# Mutating a minibinder against a PepSY domain-containing protein

The target was a PepSY domain-containing protein from Phyllobacteriaceae.

Target sequence: MKNKAVYLALSAALVSGSAYALDLVPGTQLGTGLAAISGELSESGFEITRYDRNAGMIEVYAVKGDVRHEVHIDPATGKITRVESTTRRGPSPLPGASEEQVRAMLADQGYEIMTFERERRKIEVYAKKDGRLWEIKVHPGTGEVLSVEAEG

Starting binder sequence: MFSEEQRRQIDAFMEEVDPNTSITALVSEFEAHVEANADDLSGPLTEEELDRMLFEALRALGLDFIDRQ

Folding the sequences together gives this model.
């Protein structure tokens, strides 16, 4: 019973914004230290794969699904200053984006494909992973994953 | 850098932690450890103190990566 209730109550009160999806964009408040940042990110389903603190900047790599976000945070304010997002499985797929190869590549990454649409400028895939729907865009000529975004 | 109490907390945690843990799990487990053993500290940790202790645990596990990509 050592302060568990107080700790939980404070955490719940401080993350009232958790009723909204966390947007990893400049200006979003995460925190000024690893504990606060990890709390916000993990509450939204992100896994931290790297944490580094240099003079004047906190750098965090946060992964959710197949998207890695490199997040820079101002240590004085705790606000995001920059986000760069990439797919972790970038251009490794074979060229010649046959539907079978794209489906196999995504299935190997844990996606359950819901829809597959080939268009002139993109292949657009909606797939479920980790209990969430993802929109995945694939280059129709090369098979490279161009983006992975949470649906919405 | 660390008080004697803070070092004891870090050392005790390191005896129990899975060396293959993730950073996210490490943070959650360390916070739970500090909360469960709060009586062993002379007062509540500041956010800065907690961050320094967490980073020391990261270094001890070799999880203090520098990305050079």
């Amino acid at each position: 019973m050592k302060n568990k209730a107080v700790y939980l109550a404070l955490s719940a009160a401080l993350v009232s914004g958790s009723a909204y999806a966390l947007d990893l964009v400049p200006g979003t408040q995460l925190g000024t230290g690893l504990a606060a940042i990890s709390g916000e990110l993990s509450e939204s389903g992100f896994e931290i794969t790297r944490y580094d603190r240099n003079a004047g900047m906190i750098e965090v790599y946060a992964v959710k699904g197949d998207v890695r976000h490199e997040v820079h945070i101002d240590p004085a304010t705790g606000k995001i200053t920059r986000v760069e997002s990439t797919t972790r499985r970038g251009p490794s797929p074979l060229p010649g984006a046959s539907e079978e190869q794209v489906r196999a590549m995504l299935a190997d990454q844990g996606y359950e494909i819901m829809t597959f649409e080939r268009e002139r400028r993109k292949i657009e895939v909606y797939a479920k992973k980790d209990g969430r729907l993802w929109e995945i865009k694939v280059h129709p000529g090369t098979g490279e994953v161009l983006s992975v975004e949470a649906e919405g | 850098m660390f008080s004697e109490e803070q070092r004891r907390q870090i050392d005790a945690f390191m005896e129990e932690v899975d060396p293959n843990t993730s950073i996210t799990a490490l943070v959650s487990e360390f916070e739970a450890h500090v909360e469960a053993n709060a009586d062993d500290l002379s007062g509540p940790l500041t956010e800065e103190e907690l961050d320094r202790m967490l980073f020391e645990a990261l270094r001890a596990l070799g999880l203090d990566f520098i990305d050079r990509q």

All structures and binding effects described here were computed and would need to be confirmed by experiment.

## Variant 1: S22K + F55M

The binder mutations S22K + F55M were predicted to weaken binding greatly relative to the starting design, the first reference. Binder S22 had hydrogen-bonded to target E47 from a loop, and F55, in helix 3, had packed against target Y51. The variant could not be placed reliably on the target. Losing either the small hydroxyl side chain or the aromatic ring might have been responsible. The reference was retained.

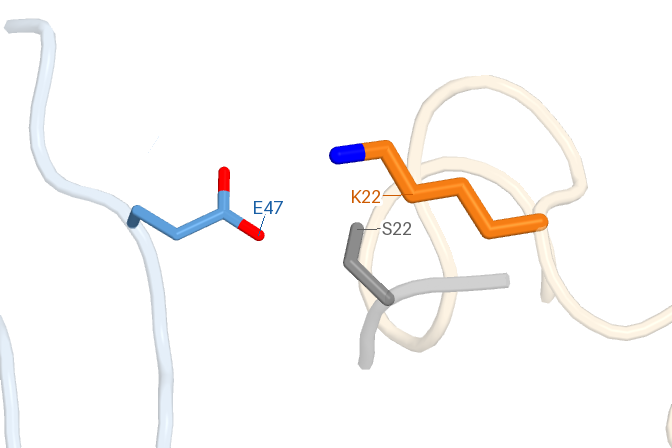
S22K near target E47, with the variant laid onto the earlier pose, the old side chain in gray, the new one in orange and the target in blue. Here and below, any dashes link polar atoms that lie close in one sampled model; the text follows the consensus of the predictions, so the two can differ.

## Variant 2: D51N + I66S

Versus the reference, D51N + I66S was predicted to be a much stronger binder. In helix 3, binder D51 had hydrogen-bonded to target Y51 and the L34 backbone and formed a salt bridge with R53. In a shifted pose, N51 gave up Y51 and R53 but bonded to the backbones of both L34 and A35, still resting against G33. An amide can donate hydrogen bonds as well as accept them, which may suit this exposed backbone.

In the binder's strand, I66 had only grazed target D52. S66 hydrogen-bonded to D52 and paired backbone to backbone with target Y51 and R53. These gains apparently outweighed a new approach between the like charges of binder D64 and target D52, though neither mutation could be credited alone. This variant became the reference.

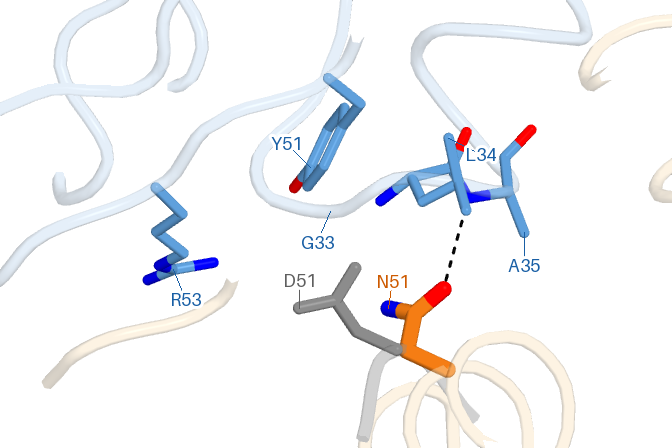
D51N with target G33, L34, A35, Y51 and R53.

## Variant 3: E31M + R68D

According to the prediction, E31M + R68D bound the target worse than the reference. Binder E31, in helix 2, had brushed target A35, and M31 added only glancing contacts with L8 and L10 as the pose shifted. Binder loop position 68 kept its backbone hydrogen bond to target R53. An extra negative charge near target D52 may have been unfavorable, but the contacts gave no clear explanation. Both mutations were dropped.

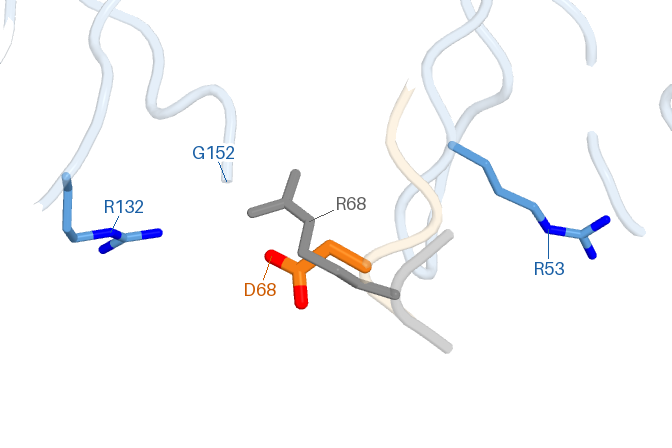
R68D with target R53, R132 and G152, the old binder laid onto the new pose.

## Variant 4: E31K + A38P + F65V

As far as predicted binding went, E31K + A38P + F65V was beneficial. Binder K31 packed on target A35 and hydrogen-bonded to its backbone, a bond that lysine's amino group can donate and glutamate's carboxylate cannot. Loop position 38 had no lasting target contact before or after. In the strand, V65 lost most of F65's packing on target Y51.

Binder I23 and D67 gained packing on target T49 and R53, respectively. Binder S66 lost one hydrogen bond to target D52, but D64 no longer crowded that residue. All three mutations entered the reference, their separate effects unresolved.

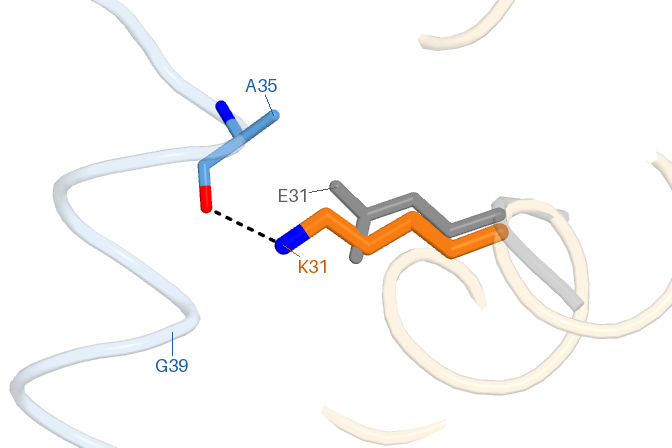
E31K with target A35 and G39.

## Variant 5: E47R + L58D + S66D

Introducing E47R + L58D + S66D into the binder sharply weakened predicted binding, leaving no dependable pose. Binder E47 and L58, both in helix 3, had only skimmed target A35/A36 and L34, respectively. L58D put a charge near that hydrophobic leucine, while S66D replaced a hydrogen-bond partner of target D52 with a like charge. Either was a plausible cause, and the reference stood.

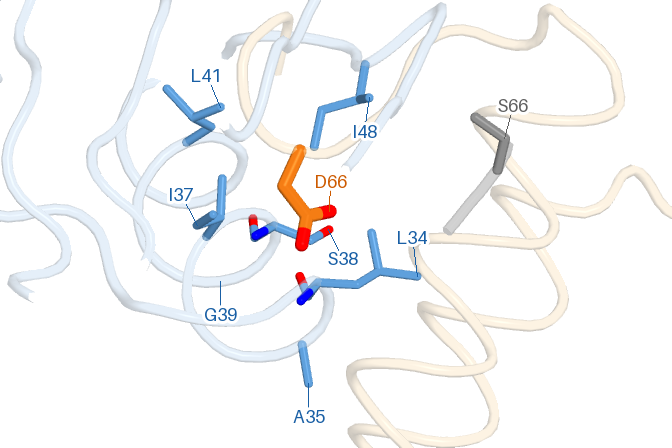
S66D with target L34, A35, I37, S38, G39, L41 and I48, the variant laid onto the earlier pose.

## Variant 6: E15A + R68N

Versus the reference, E15A + R68N was probably about as good a binder. Position 15, in helix 1, stayed clear of the target. Binder R68 had by now formed a salt bridge with target D52. N68 lost it but kept the backbone bond to R53, suggesting that the bridge added little. Binder K31 also stopped packing on target A35. The reference was unchanged.

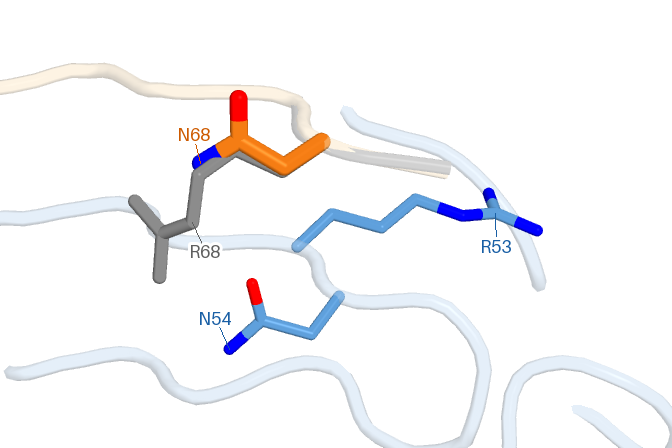
R68N with target R53 and N54, the old binder laid onto the new pose.

## Variant 7: S22A + F55L

According to the prediction, S22A + F55L bound far worse than the reference, with no reliable pose. Alanine removed the hydroxyl that bonded to target E47, and leucine replaced a ring that packed on target L34 and Y51. Because the same two positions had changed together in variant 1, their contributions remained entangled. Neither mutation was kept.

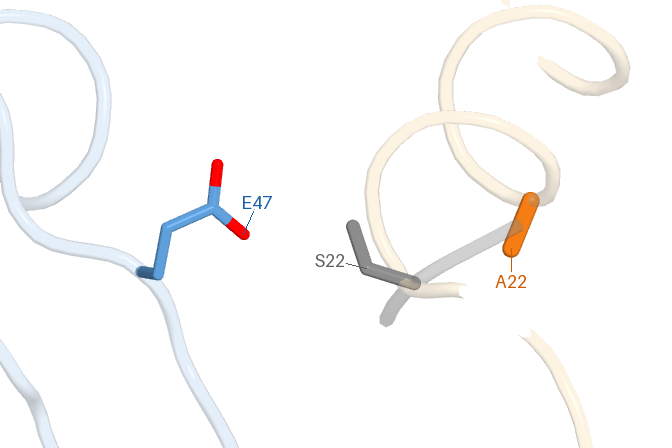
S22A near target E47, the variant laid onto the earlier pose.

## Variant 8: E47K + L54F

For predicted binding, E47K + L54F was highly detrimental, and no convincing complex emerged. Binder L54, in helix 3, had packed on target A35, where a phenyl ring may have been too bulky. However, E47K also reversed a charge beside target A35 and A36, as E47R had in variant 5. The reference stayed.

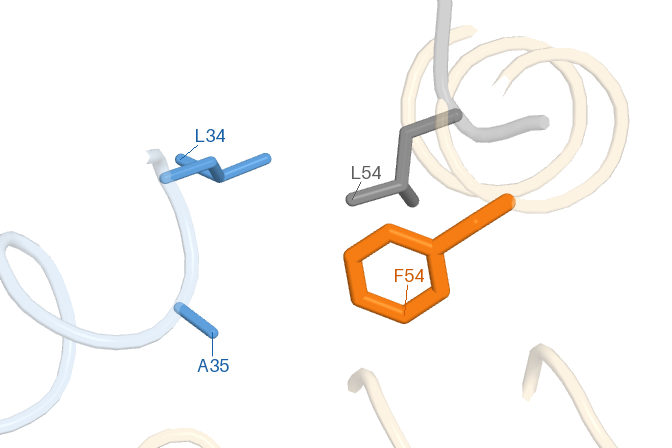
L54F with target L34 and A35.

## Variant 9: G43R + F55I

The binder mutations G43R + F55I strengthened predicted binding. Loop position 43 made no sustained target contact as either residue. Binder I55 kept F55's packing on target Y51 but lost that on L34, so the contacts did not explain the gain. An aromatic ring was evidently not required here, which cast more suspicion on the loss of S22 in variants 1 and 7. This variant became the reference.

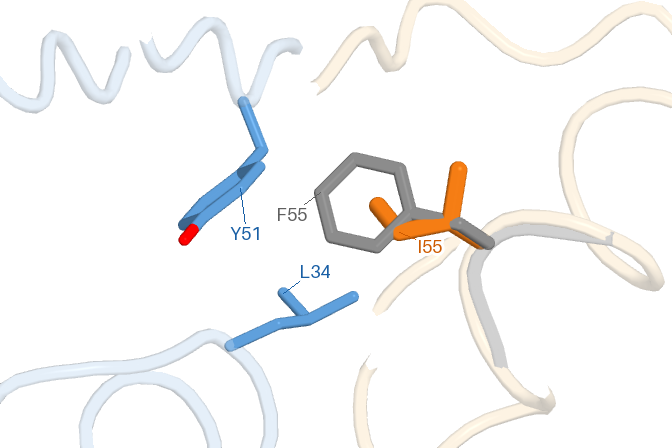
F55I with target L34 and Y51, the old binder laid onto the new pose.

## Variant 10: T24V + N51S

Versus the reference, T24V + N51S was probably the weaker binder. In helix 2, binder T24 had packed on target E47 and hydrogen-bonded to the I48 backbone. Valine, similar in shape but lacking the hydroxyl, packed on S42, E47 and I48 without that bond. Binder S51 preserved N51's contacts, making the missing hydroxyl the likelier cause, although binder I23 also lost its packing on target R50. Both mutations were discarded.

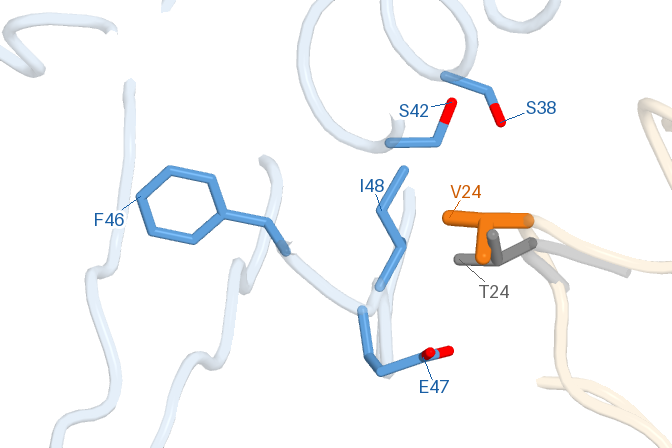
T24V with target S38, S42, F46, E47 and I48, the old binder laid onto the new pose.

## Variant 11: E16N + I55E

According to the prediction, E16N + I55E bound much worse than the reference. Position 16, in helix 1, remained out of contact. Binder E55 still packed on target Y51 and even hydrogen-bonded to it, but the pose shifted. Despite new packing by binder L58 and V65, binder D64 lost its packing and salt bridge with target R50 and its backbone bond to Y51. A charge in this hydrophobic site may have forced the rearrangement. The reference was retained.

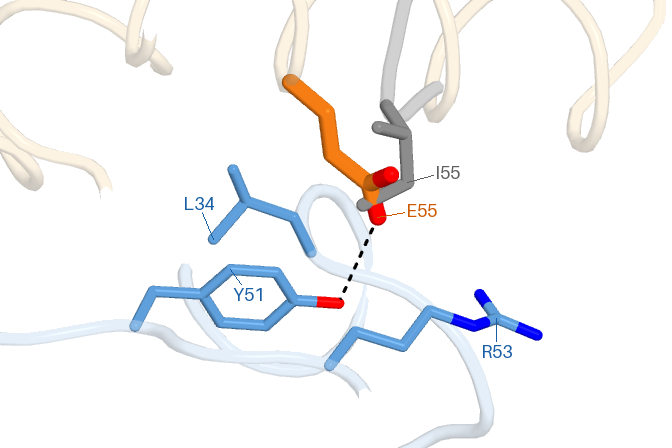
I55E with target L34, Y51 and R53.

## Variant 12: E4D + D40M + R68N

In terms of predicted binding, E4D + D40M + R68N was essentially neutral. Binder positions 4, in helix 1, and 40, in a loop, did not engage the target. N68 again kept the backbone bond to target R53 without the salt bridge to D52. The mutations were not adopted.

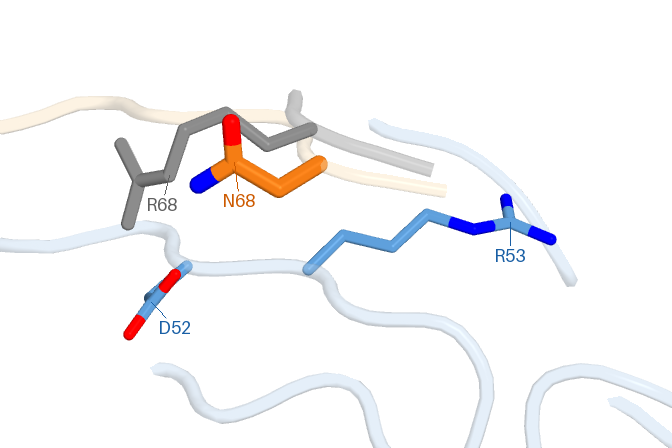
R68N with target D52 and R53.

## Variant 13: L26A + L63K + R68N

Placing L26A + L63K + R68N in the binder left predicted binding about as it was. Neither position 26, in helix 2, nor loop position 63 held a target contact, and N68 behaved as before. Binder T24 and V65 gained packing on target S42 and Y51, while I23 lost it on R50. The reference stood.

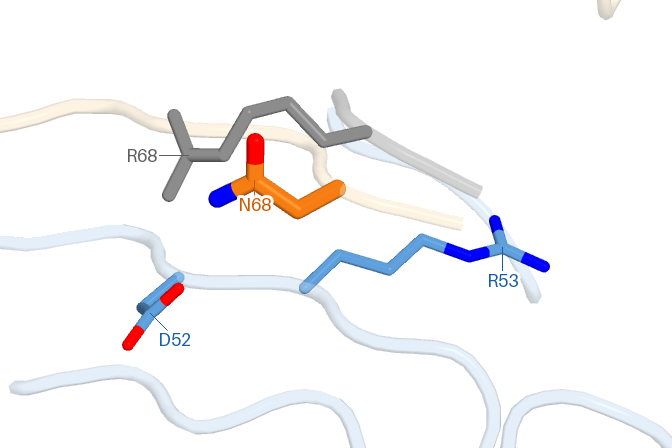
R68N beside target D52 and R53.

## Variant 14: L26A + E48D

Versus the reference, L26A + E48D was expected to bind about equally well. Binder positions 26 and 48, the latter in helix 3, stayed out of the interface. Added packing of binder V65 on target Y51 brought no evident benefit, and neither mutation was kept.

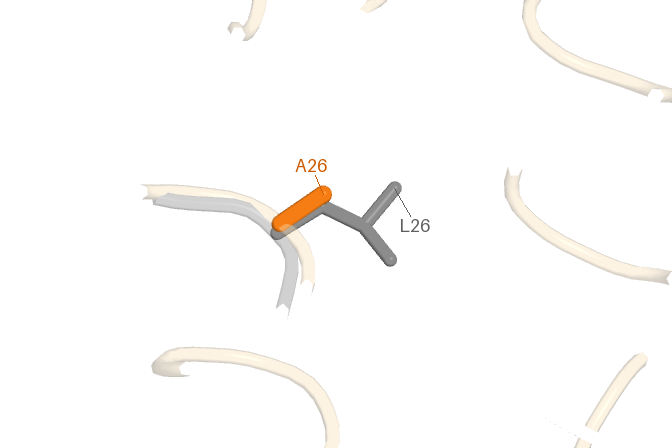
L26A, with no target residue close enough to be drawn.

## Variant 15: E35A + R68N

According to the prediction, E35A + R68N bound much as the reference did. Binder position 35, in helix 2, had no persistent target contact with either side chain. N68 once more retained the bond to target R53, which needs only the backbone. The reference was unchanged.

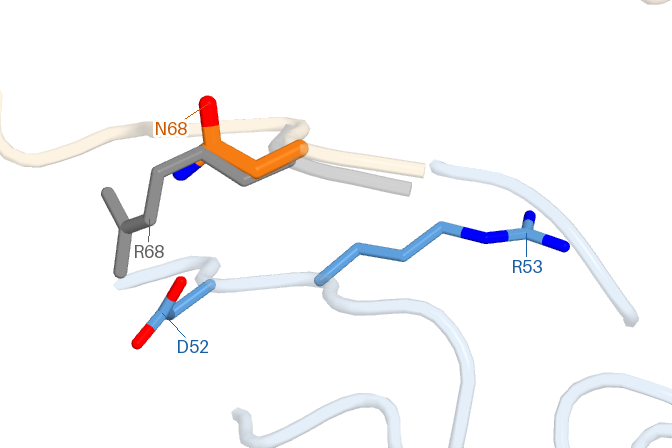
R68N alongside target D52 and R53.

## Variant 16: N51V + L54Y

As far as predicted binding went, N51V + L54Y was severely detrimental, yielding no trustworthy pose. Unlike asparagine or serine, valine had no side-chain group to hydrogen-bond to the backbone of target L34 and A35. Tyrosine put a large ring where binder L54 had met target A35, echoing variant 8. Either could have disrupted the site, and both were rejected.

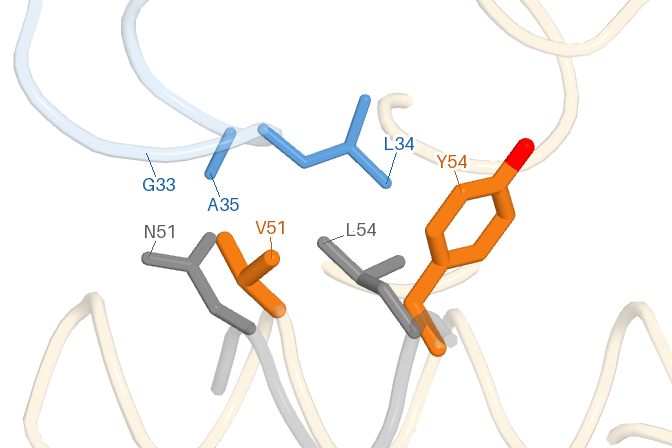
N51V + L54Y with target G33, L34 and A35, the variant laid onto the earlier pose.

## The final design

Variant 9 was the best overall, with a confidently modelled interface and far better predicted binding than the starting design. It carried E31K + A38P + G43R + D51N + F55I + F65V + I66S.

Final binder sequence: MFSEEQRRQIDAFMEEVDPNTSITALVSEFKAHVEANPDDLSRPLTEEELNRMLIEALRALGLDVSDRQ

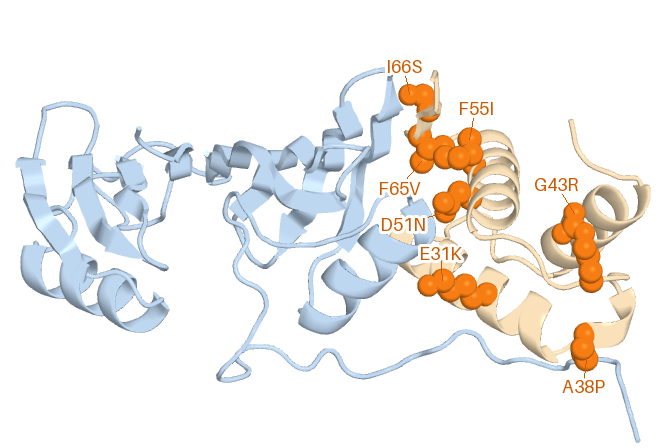
The final complex, with the target in pale blue, the binder in pale orange and the side chains that differ from the start as orange spheres.

## What the target wants from a binder

Because mutations came in groups, these preferences were inferred. Around target G33 to S38, the predictions favored aliphatic packing from binder V27, L50 and L54, with K31 and a neutral polar residue at 51 hydrogen-bonding to the target backbone. Along the target strand from E47 to R53, they favored hydroxyls at binder positions 22, 24 and 66, hydrophobic I23 and I55, and an acidic D64 facing target R50. Binder positions 64, 66 and 68 paired with that strand through their backbones, and 68 accepted asparagine about as well as arginine.

The predictions argued against losing those hydroxyls or the polar group at 51, placing aromatic rings at 54, putting acids at 55, 58, 66 or 68, and making 47 positive. Changes away from the interface mostly made little predicted difference.